# Mutations in a minibinder designed against a SiaC family protein

The starting design is a 64-residue, three-helix minibinder that sets its first two helices against a helical surface of the target, a SiaC family regulatory phosphoprotein domain-containing protein from Bacillota. All structures and binding effects described here are computed, and only experiments could confirm them.

Target sequence: MERLYIERTKSTPEIDFDPSNNILKISGQSYPENAFKFYEPIFQWVDDYIKEIQGELLIEIEFKMPYINSSSSKCIIMLLDKFQEAFDSGKDIIINWYYDEENESTIECAEEFKEDLTLPFNLLDCRR

Starting design: MSPGVRRLKRRIEVIGDDDAQILRYFAREVERLYREVGLSPEELAALSIALLEALERIRARRAQ

Backbone model:
Amino acid sequence: MERLYIERTKSTPEIDFDPSNNILKISGQSYPENAFKFYEPIFQWVDDYIKEIQGELLIEIEFKMPYINSSSSKCIIMLLDKFQEAFDSGKDIIINWYYDEENESTIECAEEFKEDLTLPFNLLDCRR
Amino acid sequence: MSPGVRRLKRRIEVIGDDDAQILRYFAREVERLYREVGLSPEELAALSIALLEALERIRARRAQ
Repeated sequence: MERLYIERTKSTPEIDFDPSNNILKISGQSYPENAFKFYEPIFQWVDDYIKEIQGELLIEIEFKMPYINSSSSKCIIMLLDKFQEAFDSGKDIIINWYYDEENESTIECAEEFKEDLTLPFNLLDCRR
Repeated sequence: MSPGVRRLKRRIEVIGDDDAQILRYFAREVERLYREVGLSPEELAALSIALLEALERIRARRAQ
């Protein structure tokens, strides 16, 4: 399974999904013109990754997203659903979502995402 | 109905009337779930109805 790396732009986050250590990172703002086009290859990578991982190794997903527009939020929900499905199937998954306390809207957005899920989902202050 | 199917059904129900790409994606997700996990007749019917209702919303908008 190859590492998925997508370089950060002004309007799209950096994607750094490393299957060698099972740490999947998303960081940066997301307001691309076509959110589905940006996220669809990421969905495909995750589907393949979940099929290939074996055993009970911990998978850590890290989110550091200071701004997510409405269309990107729909795609983030779709991505989170894939991790929830994997967790329901027995994979050992944890989400660490970092927020900045000075940006209260991102805290509220992350809380809404967390509310729909039952996998371990930590809201963490990025200054700690 | 399993929690995973209930969640997927809810996602399909909120697909906007201009989201044909997203509808196609979820149709493939229903097929994958059926093939890889299996769906009860009730689950398959519920997801199929949700997909048809989403398709009808998209077709109605495109006819305007």

On binder helix 1, Arg7, Arg10 and Arg11 form salt bridges with an acidic patch made of target Asp81, Asp88 and Asp116. On binder helix 2, Gln21, Ile22, Tyr25 and Phe26 cover a hydrophobic patch formed by target Phe36, Phe43 and Met78, and further salt bridges follow along the helix. Each variant is compared with its parent, the best design so far. Residues belong to the binder unless marked as the target's.

(1) The variant p.Val14Ala + p.Arg62Glu changes positions in helices 1 and 3 that have no lasting contact with the target. It ranks better and becomes the parent. Neither new residue engages the target, so the contacts do not explain the gain.

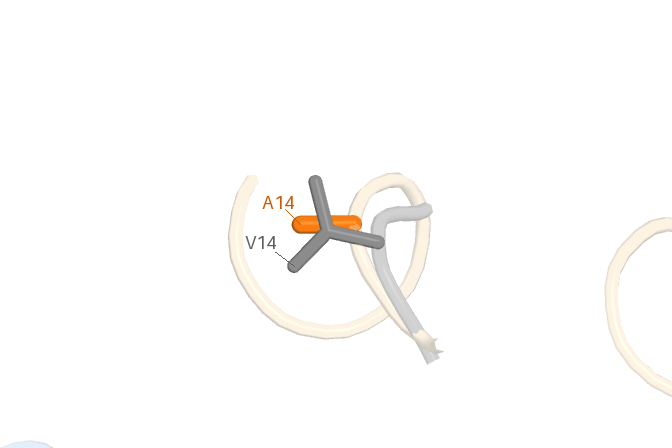
The p.Val14Ala site, with the old side chain gray and the new one orange; target residues, blue in close-ups, are too distant to appear here. Only one of the repeated predictions is pictured each time, with dashes for its possible hydrogen bonds; the text counts only contacts that most of the models share.

(2) In helix 2, p.Gln21Pro + p.Ile22Met replaces a glutamine resting on target Phe36 and an isoleucine grazing the same ring. The pair is predicted to weaken binding and is dropped. Pro21 keeps the contact, while Met22 lies against target Phe36 and Lys74. Flexible methionine may cost more to hold in place than branched isoleucine, but the two mutations are not separated.

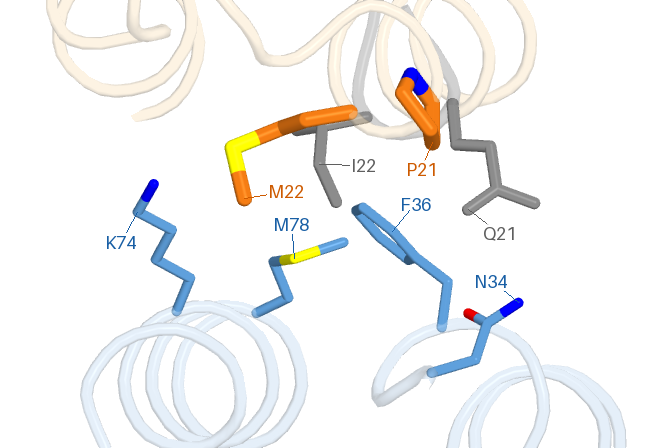
Mutations p.Gln21Pro + p.Ile22Met with target Asn34, Phe36, Lys74 and Met78.

(3) The variant p.Leu33Phe + p.Leu55Gln + p.Arg61Tyr alters a helix 2 leucine that just reaches target Glu85, and two helix 3 residues outside the interface. It ranks better, and all three mutations are carried forward. Phe33 now packs against target Glu85. The larger ring plausibly covers the glutamate's nonpolar stem, although the helix 3 changes may also contribute.

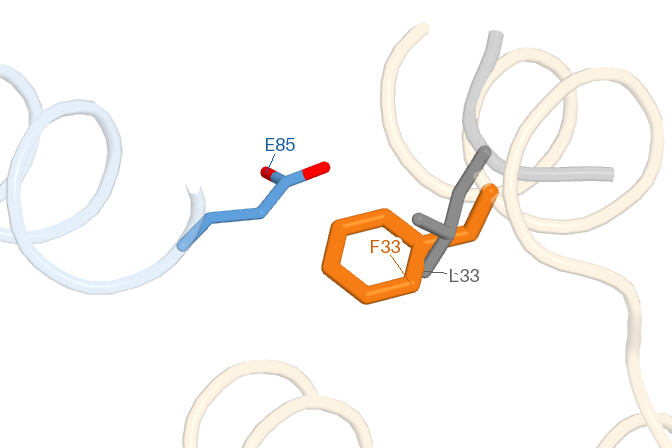
Mutation p.Leu33Phe beside target Glu85.

(4) Two charged positions change in p.Arg11Met + p.Glu36Arg. Arg11 lies against target Ile77 and Asp81 and forms salt bridges with target Asp81 and Asp116, while Glu36 pairs with target Lys51. The variant ranks far worse, and the parent stays. No reliable placement on the target emerges. Methionine cannot pair with the aspartates and Arg36 would face a lysine, so either mutation could be responsible.

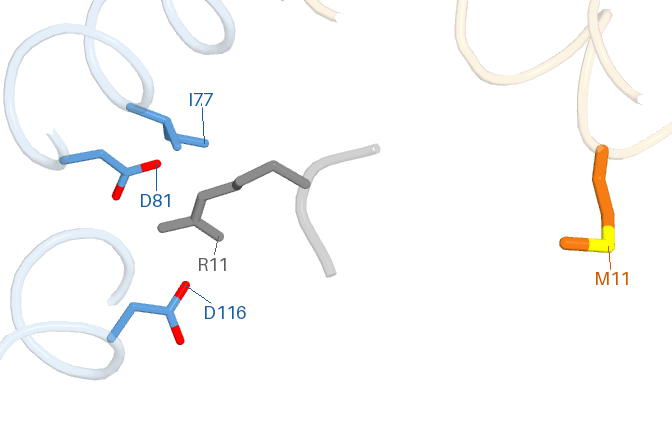
Mutation p.Arg11Met overlaid on the parent's pose, with target Ile77, Asp81 and Asp116.

(5) In p.Asp19Glu + p.Ile22Met, a loop aspartate paired with target Lys74 is lengthened, and the isoleucine brushing target Phe36 and Lys74 is replaced. Binding is predicted to weaken greatly, and neither change is kept. The binder's position is too uncertain to assign contacts, leaving the large effect of these conservative substitutions unexplained.

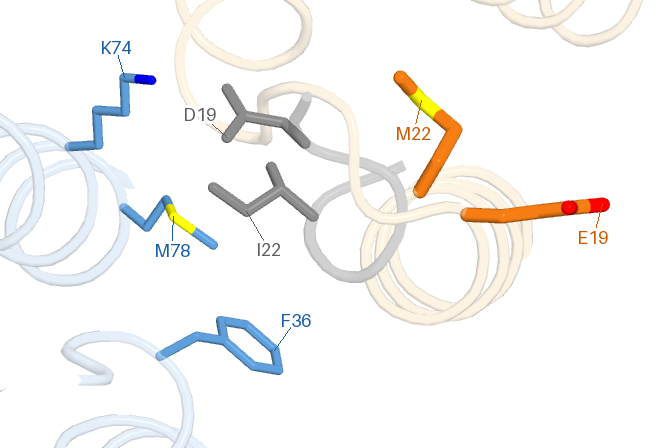
Mutations p.Asp19Glu + p.Ile22Met overlaid on the parent's pose, with target Phe36, Lys74 and Met78.

(6) The variant p.Gln21Asn + p.Tyr25Val + p.Phe33Asn shortens three helix 2 side chains. Gln21 and Phe33 touch target Phe36 and Glu85, respectively, while Tyr25 sits against target Phe36, Phe43 and Met78 and hydrogen-bonds to target Lys82. It ranks far worse and is set aside. Asn21 now touches and hydrogen-bonds to target Asn34, Val25 keeps the hydrophobic partners without the hydrogen bond, and Asn33 hardly reaches target Glu85. Arg24 and Glu29 gain contact with target Phe36 and Met78, respectively, and Arg7 leaves target Gln84. The new contacts probably cannot make up for losing the aromatic rings and the tyrosine hydroxyl.

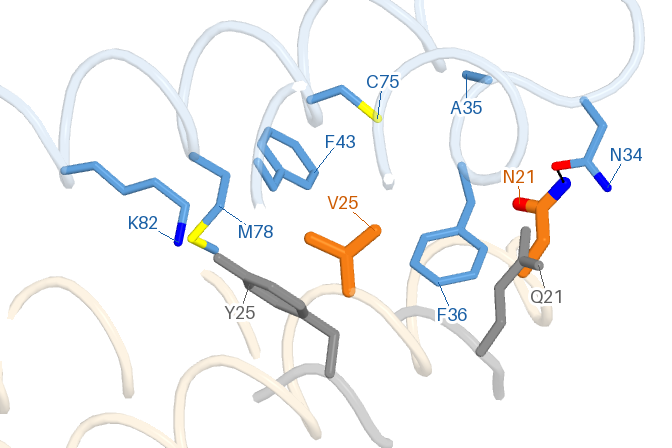
Mutations p.Gln21Asn + p.Tyr25Val among target residues including Asn34, Phe36, Phe43, Met78 and Lys82.

(7) The combination p.Arg10Lys + p.Asp19Glu + p.Arg59Glu affects the salt bridges from Arg10 to target Asp116 and from Asp19 to target Lys74, plus a noncontacting helix 3 position. It is predicted to weaken binding sharply, so the parent stands. No dependable bound arrangement is found. Altered salt-bridge geometry or the charge reversal at position 59 could be the cause.

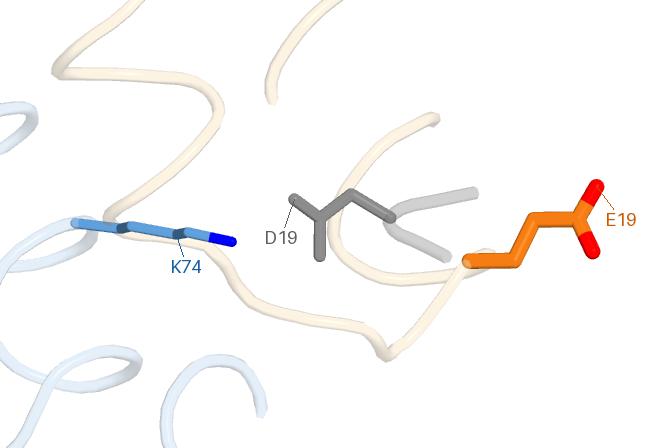
Mutation p.Asp19Glu overlaid on the parent's pose, with target Lys74.

(8) The variant p.Asp19Glu + p.Ile22Met + p.Arg24Glu changes the partner of target Lys74, the isoleucine skimming target Phe36 and Lys74, and a helix 2 arginine with no regular target partner. It ranks about level with the parent, which is retained. Glu19 keeps the salt bridge, Met22 meets target Met78, and Glu29 is no longer close to the like-charged target Glu85. Only Glu24 distinguishes this from variant 5, so it seems to compensate indirectly.

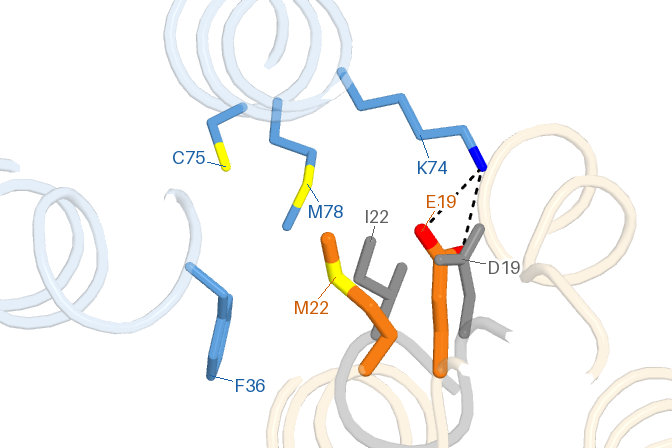
Mutations p.Asp19Glu + p.Ile22Met with target Phe36, Lys74, Cys75 and Met78.

(9) In p.Ile15Val + p.Gln21Pro, a loop residue outside the interface changes along with the glutamine on target Phe36. The pair is predicted to strengthen binding and gives the new parent. Val15 makes no lasting contact, Pro21 stays on target Phe36, and Ile22 gains packing against target Met78. Proline near the start of helix 2 may stiffen this region and seat its neighbor, though Val15 could share the credit. The result also points to Met22 as the likelier liability in variant 2.

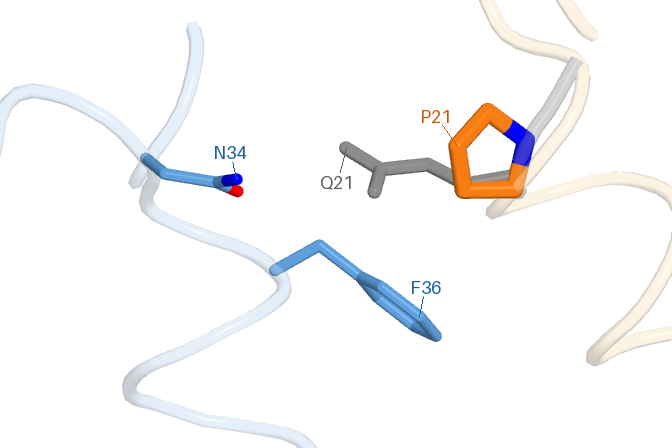
Mutation p.Gln21Pro with target Asn34 and Phe36.

(10) The variant p.Arg10Asp + p.Arg32Leu replaces Arg10, paired with target Asp116, and Arg32, which bridges target Asp47 and Glu85 near the like-charged target Lys82. It ranks far worse and is discarded. Neither new residue holds a target contact, and Phe33 loses its packing on target Glu85. Arg7 gains a bridge to that glutamate and Glu29 is no longer near it, but the lost salt bridges probably outweigh these changes.

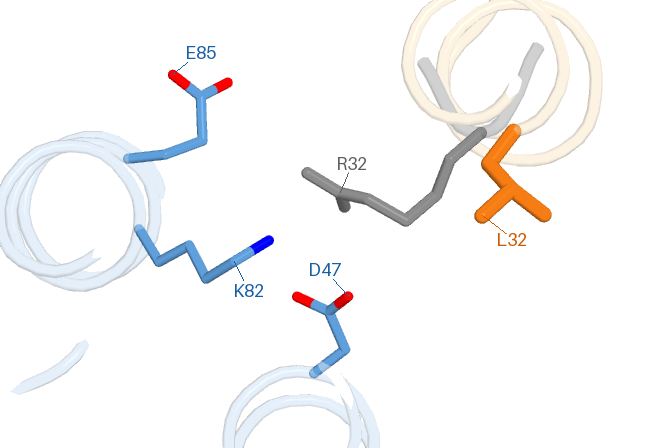
Mutation p.Arg32Leu with target Asp47, Lys82 and Glu85.

(11) With Ile22 now lying on target Phe36 and Met78, p.Ile22Met + p.Tyr34Val replaces it together with a noncontacting helix 2 tyrosine. The variant ranks worse, leaving the parent in place. Met22 keeps both partners and adds target Lys74, while Val34 stays out of the interface. Methionine's flexibility or poorer packing within the binder may offset the wider contact.

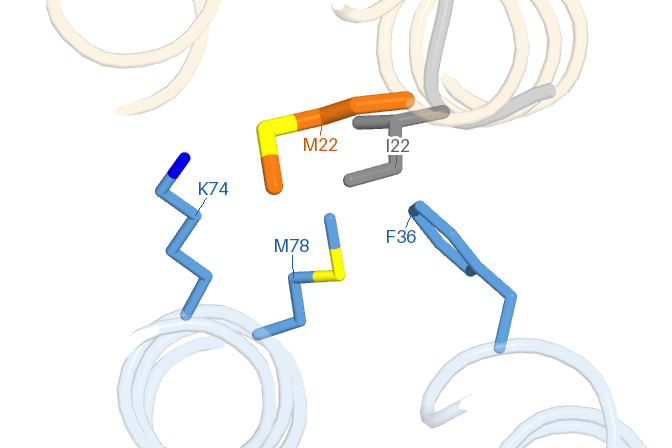
Mutation p.Ile22Met with target Phe36, Lys74 and Met78.

(12) The pair p.Arg10Lys + p.Ile22Met alters the arginine bridging to target Asp116 and the isoleucine on target Phe36 and Met78. Predicted binding weakens, and the pair is not adopted. Lys10 only grazes target Asp116, and Met22 retains target Met78 alone. Arg7 also loses its packing on target Asp81, and Asp19 its bridge to target Lys74. Lysine may lack arginine's reach, though its effect is not isolated.

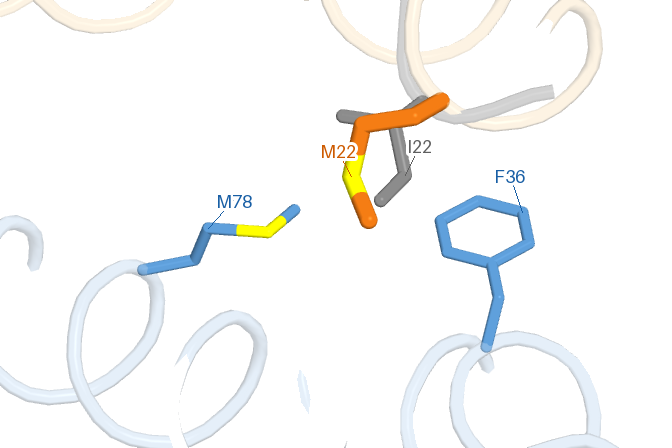
Mutation p.Ile22Met beside target Phe36 and Met78.

(13) The mutations p.Asp19Glu + p.Ile22Met recur on the current parent, where Asp19 pairs with target Lys74 and Ile22 touches target Phe36 and Met78. The ranking is essentially unchanged, and the parent remains. Glu19 preserves the bridge and Met22 keeps only target Met78. Arg7 no longer rests on target Asp81, and Glu29 no longer crowds target Glu85. The contrast with variant 5 suggests that Val15, Pro21 or both make this pair tolerable.

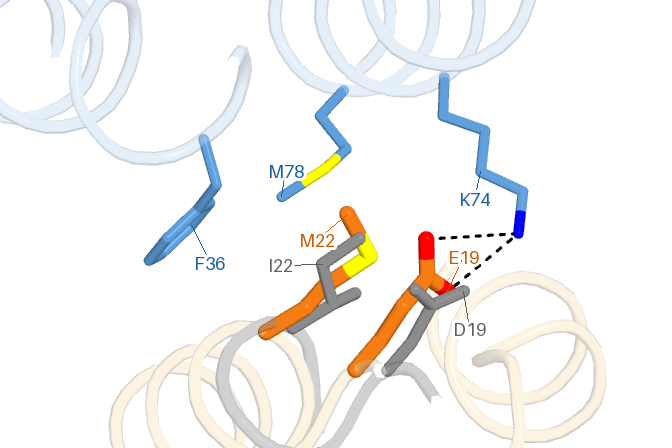
Mutations p.Asp19Glu + p.Ile22Met near target Phe36, Lys74 and Met78.

(14) The variant p.Gly4Ala + p.Ile22Met + p.Val37Leu changes a noncontacting helix 1 glycine, the isoleucine on the hydrophobic patch, and a helix 2 valine lightly touching target Glu85. It ranks worse and is dropped. Ala4 brushes target Asp88, Leu37 packs against target Glu85, Arg7 gains a bridge to target Asp81, and Arg32 gains packing on target Asp47. Met22 trades target Phe36 and Met78 for target Lys74, which may cost more than those additions return.

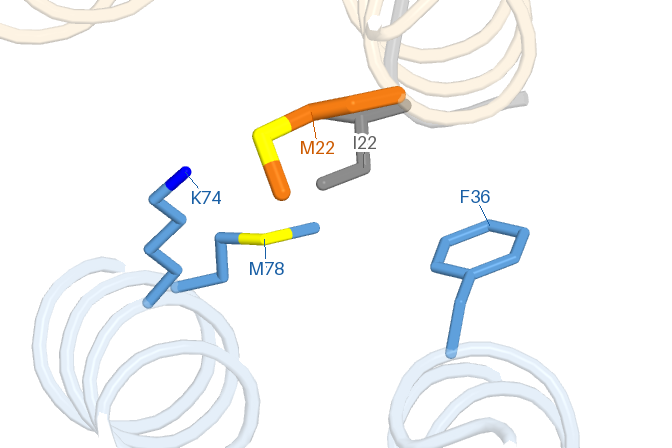
Mutation p.Ile22Met alongside target Phe36, Lys74 and Met78.

(15) In p.Gly4Ala + p.Ile22Met + p.Ser40Thr, only the isoleucine has steady partners, target Phe36 and Met78. The variant is predicted to weaken binding and is not kept. Ala4 and the loop residue Thr40 make no lasting contact, while Met22 touches target Lys74 and Met78. Losing contact with target Phe36 may contribute, although variant 13 tolerates that loss.

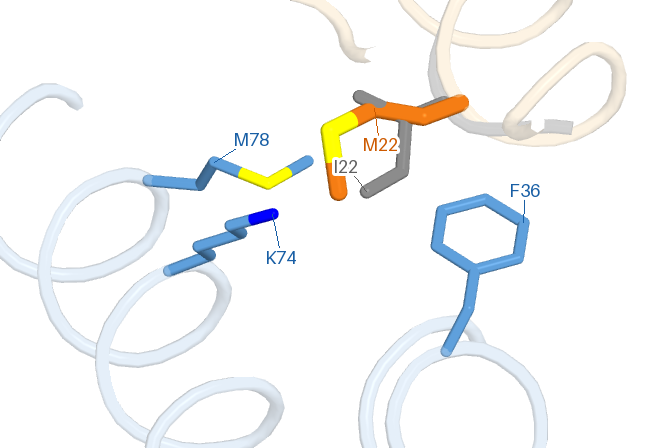
The p.Ile22Met site with target Phe36, Lys74 and Met78.

(16) The variant p.Ile22Met + p.Leu47Gly replaces the same isoleucine on target Phe36 and Met78, and a helix 3 leucine outside the interface. It ranks far worse, and the parent holds. The binder cannot be placed reliably. Glycine removes a hydrophobic side chain and favors helices poorly, so a destabilized fold is a plausible cause.

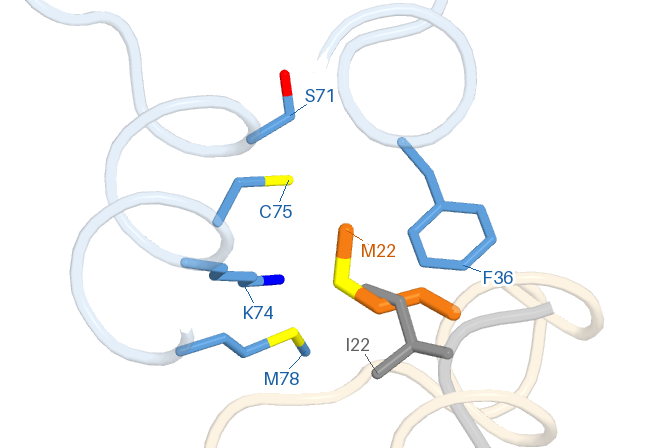
Mutation p.Ile22Met overlaid on the parent's pose, with target Phe36, Ser71, Lys74, Cys75 and Met78.

The best design overall is variant 9, carrying p.Val14Ala + p.Ile15Val + p.Gln21Pro + p.Leu33Phe + p.Leu55Gln + p.Arg61Tyr + p.Arg62Glu. It ranks far better than the start, and its interface is predicted with confidence.

Final design: MSPGVRRLKRRIEAVGDDDAPILRYFAREVERFYREVGLSPEELAALSIALLEAQERIRAYEAQ

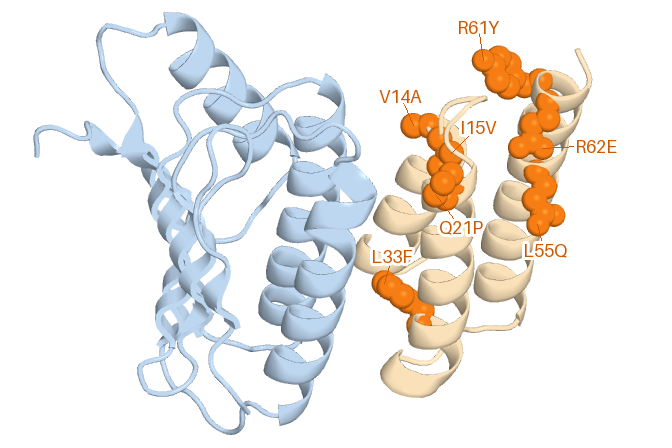
The final complex, with the target pale blue, the binder pale orange and side chains that differ from the start as orange spheres.

The predictions favor a hydrophobic center flanked by matched charges. At the center, Pro21, Ile22, Tyr25 and Phe26 supply compact nonpolar and aromatic side chains to target Phe36, Phe43 and Met78, with Tyr25 also hydrogen-bonding to target Lys82. Farther along, aromatic Phe33 covers target Glu85. Arginines at 7, 10 and 11 meet target Asp81, Asp88 and Asp116, and those at 28 and 32 meet target Glu40, Asp47 and Glu85. Acidic Asp19, Glu29 and Glu36 pair with target Lys74, Lys82 and Lys51, respectively.

The predictions disfavor removing or reversing the paired charges, shrinking the interface aromatics and putting glycine within helix 3, although each was tested only alongside other mutations. They also favor keeping isoleucine at 22, since no variant with methionine there ranks better than its parent, even when it touches more of the target.